Antibody mutations at a bacterial 2OG-Fe(II) oxygenase

One glutamate stands out on our target, a bacterial 2OG-Fe(II) oxygenase. It sits on a helix, where a lysine, an arginine, a tyrosine and a phenylalanine of our starting antibody Fv converge on it. All the structures and binding effects here are model predictions, and experiments might disagree.

Here is the target: MTEPLIKPFAHPVNDTLMRALFFPNEFSPEECQRLQAIPADADLTRHYQQIAAQDMPVYTQNGRFESELLPYQPQNEWLFDRLGKILQSVNQDYYQFELGNLAGTQRVNFGPGDYLDWHLELGEGLFSLRKISLILFLSPASEYTGGKLEIGSSSQRHQNQSQGSLLIFPAYFMTRIHAVQSGKLAFLQTWVHGKNPFA

And here is the starting antibody: VH: EVKLVESGGGLVKPGGSLKLSCAASGFTVSDKDMSWVRQTADKRLEWVASITTGGSTYYSGSVKGRFTISRDIARNILYLQMSSLRSEDTAMYYCARDFLLIIKPAYWGQGTLVTVSA VL: DVVVTQTPLSLPVSLGDQASISCRSSQSLLNSDGEIYFEWYLQKPGQSPKLLIYKVYGRYSGVPDRFSGSGSGTDFTLKISRVEAEDLGVYYCFQVLNDIYTFGGGTKLEIK

The predicted pose of the binder on its target:
């Protein structure tokens, strides 16, 4: 349709702001295996855990899981380039937030009894700058029971968690991960920050 | 295998002009933020200019208005056009590339020497 | 303008000593994207600078674990737990604030 005529109340509507986006088969099983084999960065992980304990206390107060940061080294540059391009494209096509930089990329593991209760991706300090969260499911869904990811602000359907699939959502979404009962749920998670908090 | 090779340095008189080139391989110059950094004879390192993936340019106060950073994507070359050269512009000029927006700068060339003297 | 003060300018050591190099920024290094871009480089004679530490704490590929970075706010430190001959050269700190790059003045690590 053509552009609007003269309007005294221009309000650009974006219905995608309340939608989580799911993209199946974005990474191959072989890529998921490579990503699980990347050695983590112990120093960045320790520093992040100290900051998160202060500025994102829900992670320890309402959750039990393991996370570790992936190193920024030449052999891993392909991953960060790919995740950044995906997030930039998704933002351009859907959310249209003011974006800054890709945050650290974490490998997150939920073993039996591990969970993360209802939370936002937003917190204090640096966590206030988060705009979009991306989850890449690494483990085959057949290798664990429980561990369902739920998004409270969408249509209440449980998300597909198949290996190699992406789940992308704005940082103001409420999510939880039900307790894993057997096996291991593993995924990568990263965020893109804005230059400013949501305004 | 990221590789950066600078060229175009030389002797020039004050007030003169010179254009430096940085031939890049292992990546496309428009896909990464890139910069020029110089090292003077006293071993001080000074940032000169940067260009972002989106094409925005930034300059240090000492060169703003005199130097222009640019790139030729088809030939995969980063440039530094230097004009109104002064003796304090004498330095080894390095081309540098970021590792995304996380490590700035991460990759360096070997440098090209610019000497400004009467 | 951001000013970075690196100390000491010269650090004579014996092999096996611990070494410590400091940088102080005139402003907080928290960028508009919420990140701190602070790095340490080693330059050996005749070479370009080589990255050692990124994002204050991270060791770059191939950097031995005797190197460690720390800091917060405006004060940053590089420590070498046991200096080896291959560690000699000039060390630079580096920061980015709002797309402006700033280097410290350098510290020459040399044998007594």
């Amino acid at each position: 349709m053509t552009e609007p005529l003269i309007k005294p109340f221009a309000h650009p509507v974006n219905d995608t702001l309340m939608r989580a986006l799911f993209f199946p088969n974005e990474f191959s099983p072989e890529e998921c295996q490579r990503l699980q084999a990347i050695p983590a960065d112990a120093d960045l992980t320790r520093h992040y855990q100290q900051i998160a304990a202060q500025d994102m206390p829900v992670y320890t107060q309402n959750g039990r899981f393991e996370s570790e940061l992936l190193p920024y080294q030449p052999q891993n540059e392909w991953l960060f380039d790919r995740l950044g391009k995906i997030l930039q494209s998704v933002n351009q096509d859907y959310y249209q937030f003011e974006l800054g930089n890709l945050a650290g990329t974490q490998r997150v593991n939920f073993g039996p009894g591990d969970y993360l209760d209802w939370h936002l991706e937003l917190g204090e300090g640096l966590f206030s700058l988060r705009k979009i969260s991306l989850i890449l499911f690494l483990s085959p869904a057949s290798e664990y029971t429980g561990g369902k990811l739920e998004i409270g602000s969408s249509s209440q359907r449980h998300q597909n968690q198949s290996q190699g699939s992406l789940l992308i959502f704005p940082a103001y979404f409420m999510t939880r991960i039900h307790a894993v009962q057997s096996g291991k749920l593993a995924f990568l998670q990263t965020w893109v920050h804005g230059k400013n908090p949501f305004a | 295998e990221v590789k950066l090779v600078e060229s175009g340095g030389g002797l020039v008189k004050p007030g003169g002009s010179l254009k430096l080139s940085c031939a890049a391989s292992g990546f496309t110059v428009s896909d990464k933020d890139m910069s020029w950094v110089r090292q003077t004879a006293d071993k001080r390192l000074e940032w000169v200019a940067s260009i972002t993936t989106g094409g925005s340019t930034y300059y240090s106060g000492s060169v703003k208005g005199r130097f222009t950073i640019s790139r030729d994507i088809a030939r995969n070359i980063l440039y530094l056009q230097m004009s109104s050269l002064r003796s304090e512009d004498t330095a080894m000029y390095y081309c540098a590339r970021d590792f995304l927006l996380i490590i700035k700068p991460a990759y360096w060339g070997q440098g090209t020497l610019v000497t400004v003297s009467a | 303008d951001v000013v970075v003060t690196q100390t000491p300018l010269s650090l004579p050591v014996s092999l096996g000593d611990q070494a410590s190099i400091s940088c102080r920024s005139s402003q907080s290094l928290l960028n508009s994207d919420g990140e701190i871009y602070f790095e340490w480089y080693l330059q050996k004679p005749g070479q370009s600078p080589k990255l050692l530490i990124y994002k204050v704490y991270g060791r770059y590929s191939g950097v031995p674990d005797r190197f460690s970075g720390s800091g917060s706010g405006t004060d940053f430190t590089l420590k070498i737990s046991r200096v080896e001959a291959e560690d000699l050269g000039v060390y630079y700190c580096f920061q980015v604030l709002n797309d402006i790059y700033t280097f410290g003045g350098g510290t020459k690590l040399e044998i007594k």

H: and L: mark the antibody's heavy and light chains, each numbered sequentially. Residues without a prefix belong to the target, and our glutamate is Glu77.

1. We begin in CDR-H3 with H:Asp98 to Ile and H:Leu101 to Phe. The aspartate grazes Glu77, and the leucine rests on Asn101. The pair is expected to weaken the complex greatly. No reliable pose emerges, so we cannot assign blame.

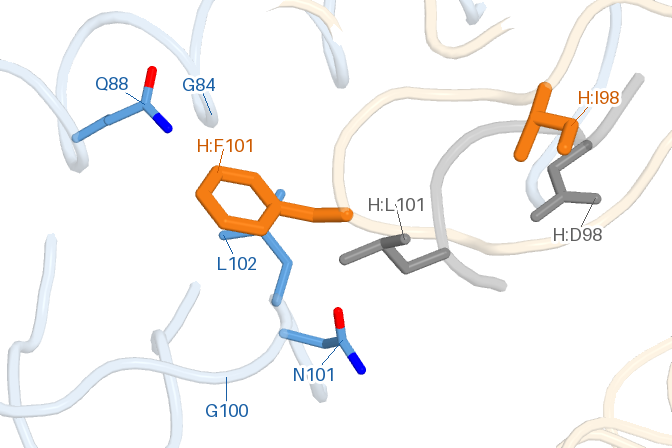
H:Asp98 to Ile and H:Leu101 to Phe near Gln88, Asn101 and Leu102, with old side chains gray, new ones orange and target residues blue. Throughout, dashed lines are the polar contacts of just the one model drawn; some don't hold up in repeat predictions, and the text doesn't count them.

2. Next come H:Thr53 to Ser in CDR-H2 and L:Gly34 to Ala in CDR-L1. The threonine has no lasting contact, and the glycine brushes Leu126 and Leu129. Per the model, binding moves upward, and this becomes the current lead. Neither position gains a contact, and L:Asp33 loses its hydrogen bond to Asn101, so the interface offers no explanation.

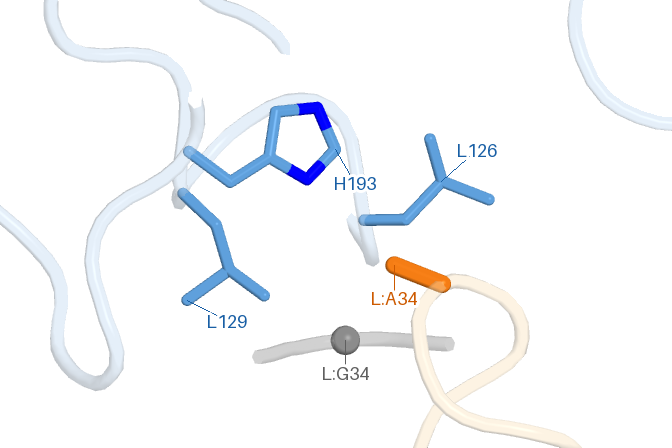
L:Gly34 to Ala near Leu126, Leu129 and His193.

3. Now take H:Leu100 to Arg, where the CDR-H3 leucine lies against Phe80 and Asp81. This produces tighter predicted binding, and we keep it. Arginine forms a salt bridge with Asp81, which probably outweighs the like charge of nearby Lys85. H:Ile102 also settles against Phe80.

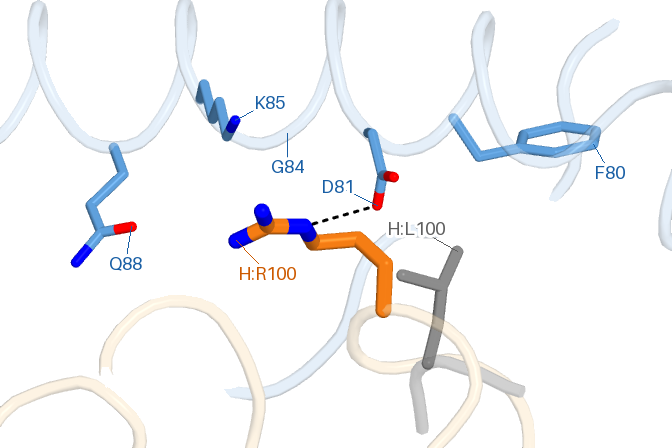
H:Leu100 to Arg beside Phe80, Asp81 and Lys85.

4. L:Ile36 to Tyr changes a CDR-L1 residue with no steady hold on the target. In simulations, this mutant is predicted to bind less favorably than the current lead. Tyrosine finds no partner either. Contacts shift elsewhere, with L:Lys55 leaving Tyr72, so the cost may be indirect.

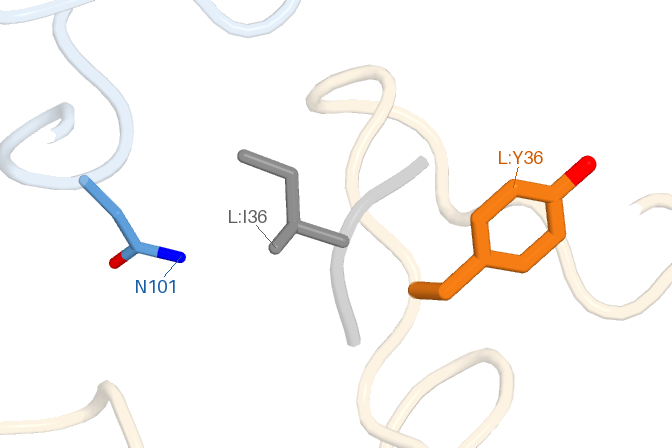
L:Ile36 to Tyr near Asn101.

5. We pair L:Ala34 to Gly with L:Asp99 to Tyr. The alanine has no stable contact here, while the CDR-L3 aspartate forms a salt bridge with Lys195. Engagement with the target is predicted to fade, and the current lead stays. The bridge goes, tyrosine finds no replacement, and H:Ile102 leaves Phe80. Either mutation could be responsible.

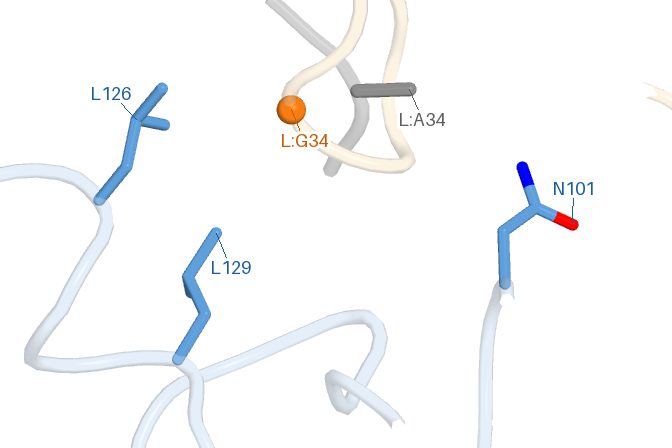
L:Ala34 to Gly near Asn101, Leu126 and Leu129.

6. Consider H:Leu101 to Ile with L:Tyr57 to His. The leucine touches Leu102, and the CDR-L2 tyrosine leans on His47. In predicted binding, this is a large step backward. Isoleucine meets Asn101 instead, while histidine stays on His47. Branching near the backbone or the smaller ring may fit poorly, but we cannot separate them.

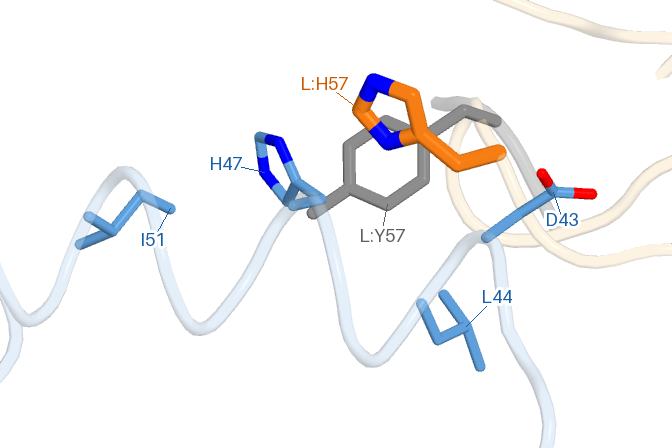
L:Tyr57 to His beside Asp43, Leu44 and His47.

7. H:Ile103 to Pro replaces a CDR-H3 residue that only skims Tyr72. It is expected to strengthen the complex, and we carry it forward. Proline nestles against Asn101, while H:Arg100 gains a hydrogen bond to Gln88 and H:Tyr58 one to Lys195. Proline restricts the backbone, so it may hold the loop in a useful shape.

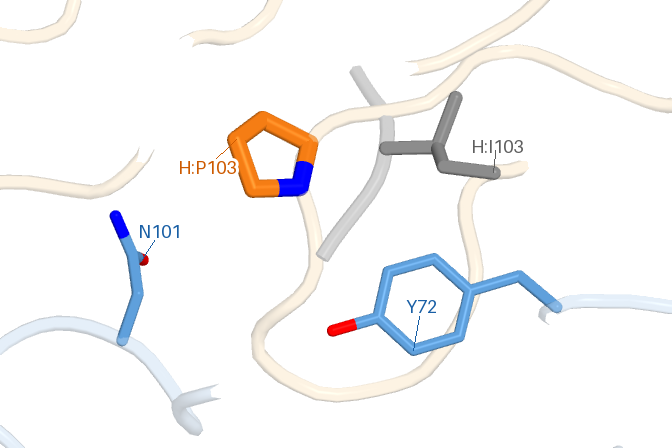
H:Ile103 to Pro near Tyr72 and Asn101.

8. With H:Tyr107 to Thr, we alter the CDR-H3 residue that hydrogen bonds to Glu77. Modelled binding moves sharply downward, so we keep tyrosine. Threonine makes no lasting contact. It has a hydroxyl too, but presumably lacks the reach.

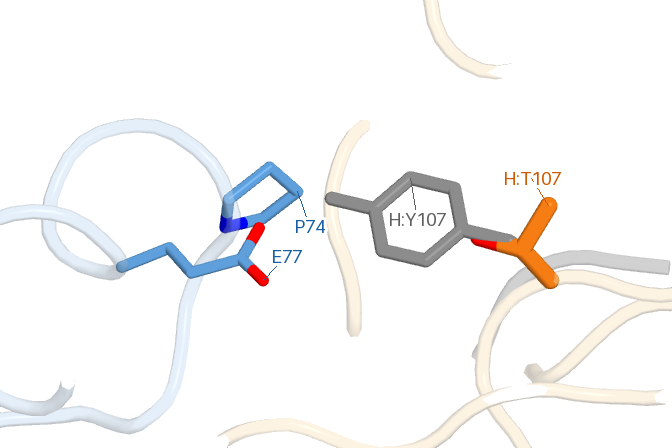
H:Tyr107 to Thr beside Pro74 and Glu77.

9. Next is H:Ile102 to Arg, where isoleucine sits among Tyr72, Phe80 and Leu102. The mutation produces much looser predicted binding. Arginine touches only Asn101, and H:Phe99 loses Phe80 as well. This hydrophobic patch seems a poor home for a long, charged side chain.

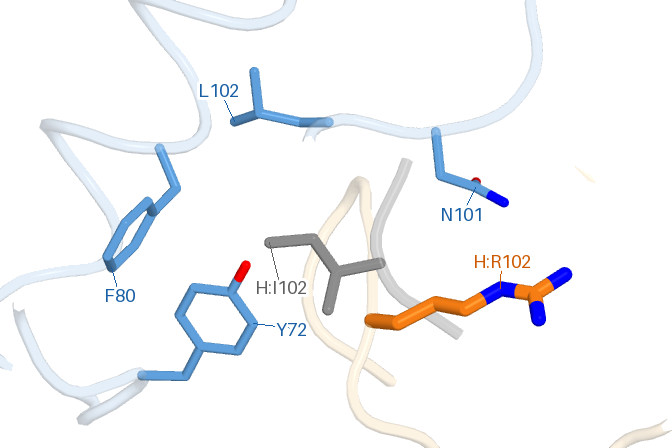
H:Ile102 to Arg among Tyr72, Phe80, Asn101 and Leu102.

10. H:Lys32 to Tyr changes the CDR-H1 lysine that forms salt bridges with Glu77 and Asp81. In simulations, the mutant is predicted to bind about as favorably as the current lead, which we retain. Tyrosine hydrogen bonds to Asp81, and H:Tyr107 now presses against Glu77, perhaps making up for the lost bridges.

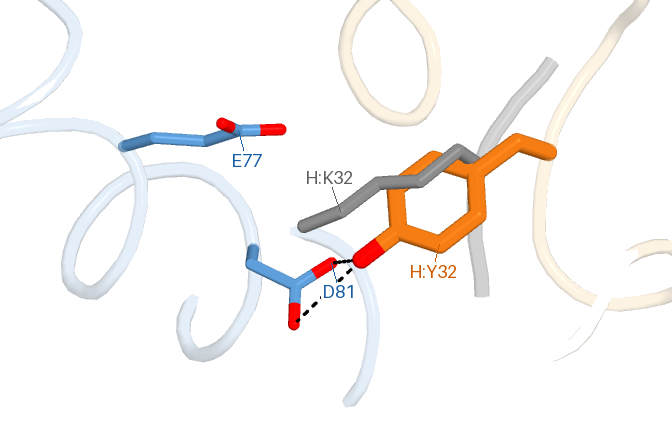
H:Lys32 to Tyr facing Glu77 and Asp81.

11. We combine H:Tyr107 to Asn with L:Tyr60 to Ala. The first tyrosine bonds to Glu77, and the second, in CDR-L2, rests on Pro74. Computed engagement fades dramatically. The model finds no dependable pose. Losing two rings on neighboring target residues is a plausible cause, though their shares are unknown.

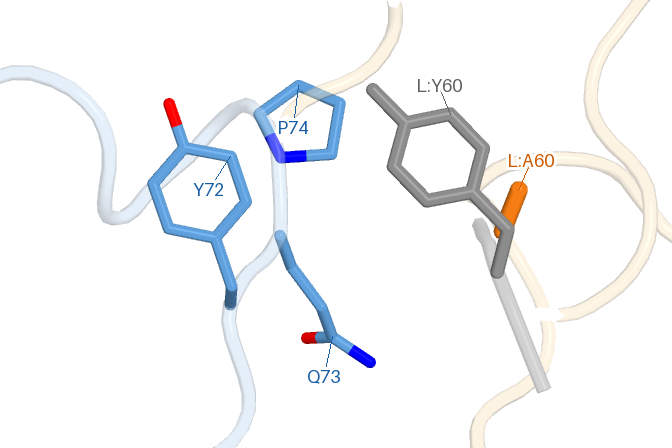
L:Tyr60 to Ala near Tyr72, Gln73 and Pro74.

12. Now we try H:Leu101 to Phe with L:Tyr60 to Glu. Here the leucine contacts Gly84, Gln88, Asn101 and Leu102, and the tyrosine covers Pro74. For predicted binding, this is a step backward. Phenylalanine keeps a backbone hydrogen bond with Leu102 but no longer packs against it or Asn101, and glutamate hardly reaches Pro74. Lost packing at either site could explain the decline.

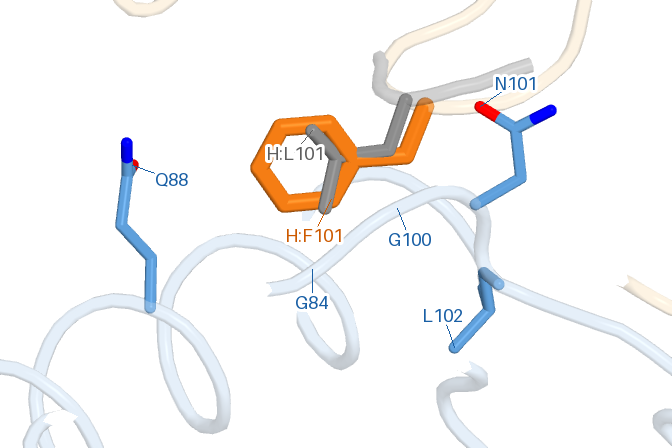
H:Leu101 to Phe among Gly84, Gln88, Asn101 and Leu102.

13. H:Arg97 to Asn and H:Tyr107 to Leu change two CDR-H3 partners of Glu77, one making a salt bridge and one a hydrogen bond. They are expected to weaken the complex severely. Neither new residue holds the target, and the antibody adopts a different pose, suggesting that the original pair helps orient it.

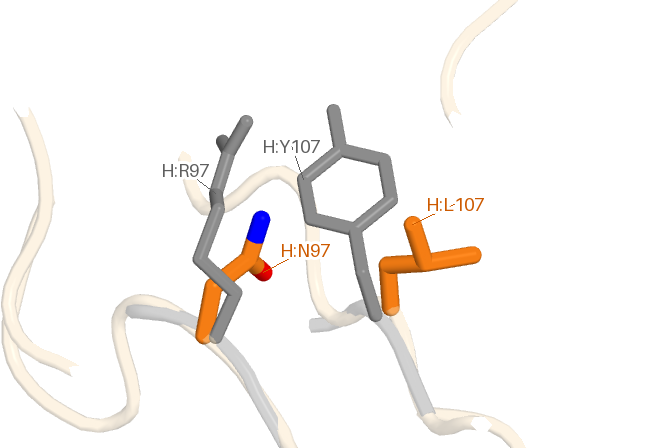
H:Arg97 to Asn and H:Tyr107 to Leu, with the old binder laid onto the new pose and no target residue close enough to draw.

14. Take H:Arg100 to Pro with L:Tyr37 to Val. The arginine spans Asp81, Gly84, Lys85 and Gln88, while the CDR-L1 tyrosine brushes Asn101 and Leu102. Per the model, binding moves downward. Proline keeps only Gly84, valine just grazes Asn101, and H:Phe99 leaves Gln73 and Phe80. Disruption of CDR-H3 seems likely, though valine may contribute.

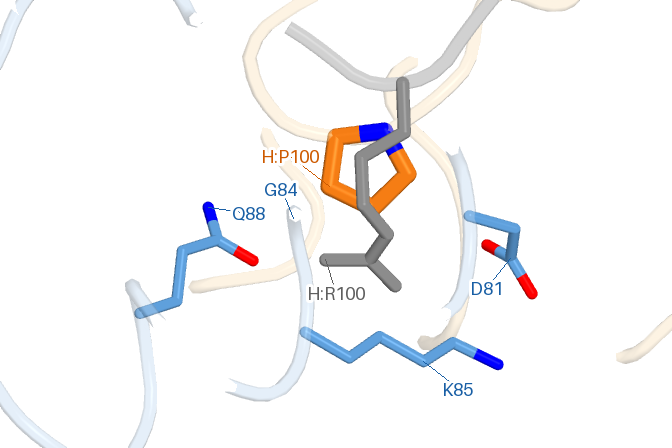
H:Arg100 to Pro beside Asp81, Gly84, Lys85 and Gln88.

15. In CDR-L1 we make L:Glu35 to Asp and L:Tyr37 to Asn. The glutamate lies on Ala103 and hydrogen bonds to the Gly104 backbone, while the tyrosine is barely in contact. The pair produces tighter predicted binding and gives us a new lead. Both smaller residues touch the target only lightly, so the contacts leave this gain unexplained.

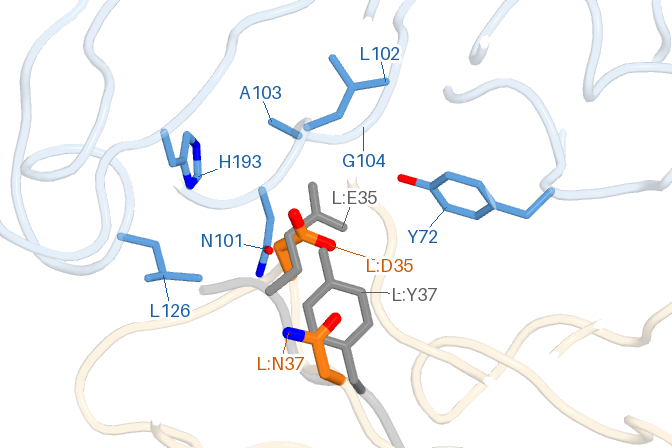
L:Glu35 to Asp and L:Tyr37 to Asn near Asn101, Ala103 and Gly104.

16. L:Ser32 to Leu and L:Asp33 to Ile replace two CDR-L1 residues resting on Leu126. In simulations, this mutant roughly matches the current lead, which stays. Leucine meets Phe127, and isoleucine reaches Leu44, Tyr48, Ile51 and Leu69. That hydrophobic packing may be offset by the lost hydrogen bonds from H:Tyr107 to Glu77 and L:Tyr54 to Asp41.

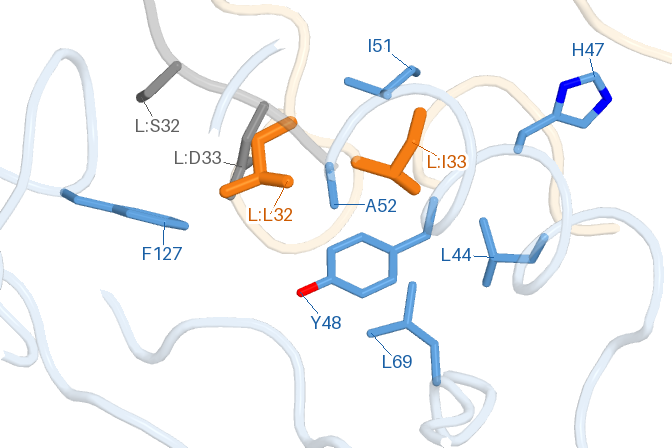
L:Ser32 to Leu and L:Asp33 to Ile near Leu44, Tyr48, Ile51 and Phe127, with the old binder laid onto the new pose.

17. We pair H:Gly54 to Leu with L:Asp99 to Tyr. The CDR-H2 glycine has no steady contact, and the aspartate bridges to Lys195. Engagement is expected to intensify, and we keep both. Leucine reaches Gln88 and Leu99, while tyrosine lies against Gly100, Asn101 and Lys195 and hydrogen bonds to the Asn101 backbone. Together they apparently outweigh the lost salt bridges to Lys195 and from H:Arg100 to Asp81. The same tyrosine found no partner in mutant 5, so its fit seems to depend on context.

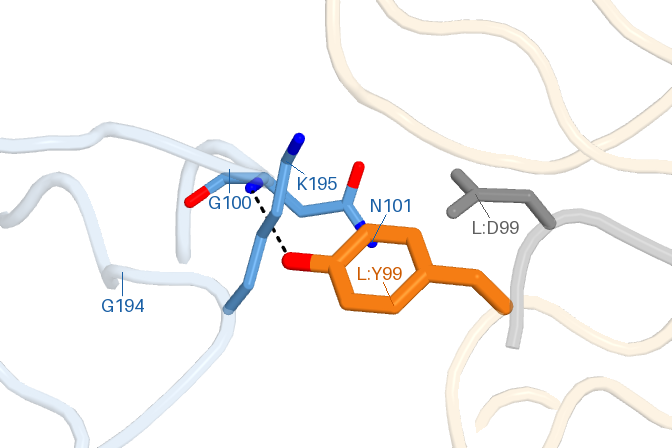
L:Asp99 to Tyr beside Gly100, Asn101 and Lys195.

That last mutant is our best overall, predicted to bind far better than the start. It carries H:Ser53, H:Leu54, H:Arg100, H:Pro103, L:Ala34, L:Asp35, L:Asn37 and L:Tyr99.

Its sequence is: VH: EVKLVESGGGLVKPGGSLKLSCAASGFTVSDKDMSWVRQTADKRLEWVASITSLGSTYYSGSVKGRFTISRDIARNILYLQMSSLRSEDTAMYYCARDFRLIPKPAYWGQGTLVTVSA VL: DVVVTQTPLSLPVSLGDQASISCRSSQSLLNSDADINFEWYLQKPGQSPKLLIYKVYGRYSGVPDRFSGSGSGTDFTLKISRVEAEDLGVYYCFQVLNYIYTFGGGTKLEIK

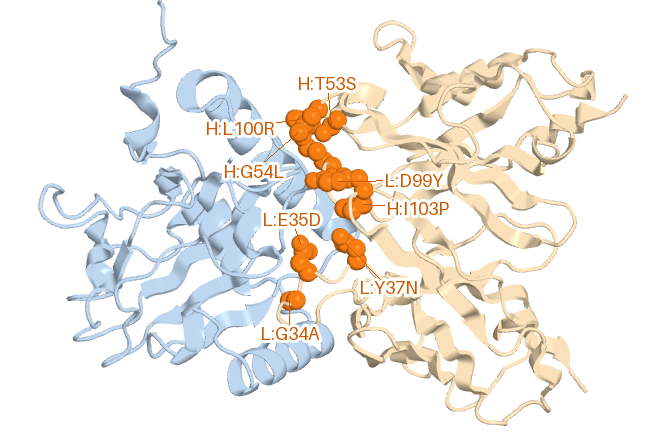
The final complex, with the target pale blue, the antibody pale orange and the side chains that differ from the start as orange spheres.

So what does this target want? At Glu77, the predictions favor long polar partners, namely H:Arg97 and H:Tyr107, although that tyrosine's contact is absent from the final model. H:Lys32 can give way to tyrosine. Along Asp81 and Gln88, they favor arginine at H:100.

Around Tyr72, Phe80 and Leu102, they favor hydrophobic packing from H:Phe99, H:Leu101 and H:Ile102, followed by proline at H:103. The light chain supplies aromatic rings, with L:Tyr54 on Tyr72, L:Tyr57 on His47 and L:Tyr60 on Pro74. H:Leu54 and L:Tyr99, favored as a pair, extend the interface along the loop from Leu99 to Asn101.

The predictions argue against arginine at H:102 and smaller residues at H:107. Replacing H:Leu101, L:Tyr57 or L:Tyr60 also looks risky, though each was changed only alongside another mutation. And added hydrophobic contact need not raise predicted affinity when hydrogen bonds are lost in exchange.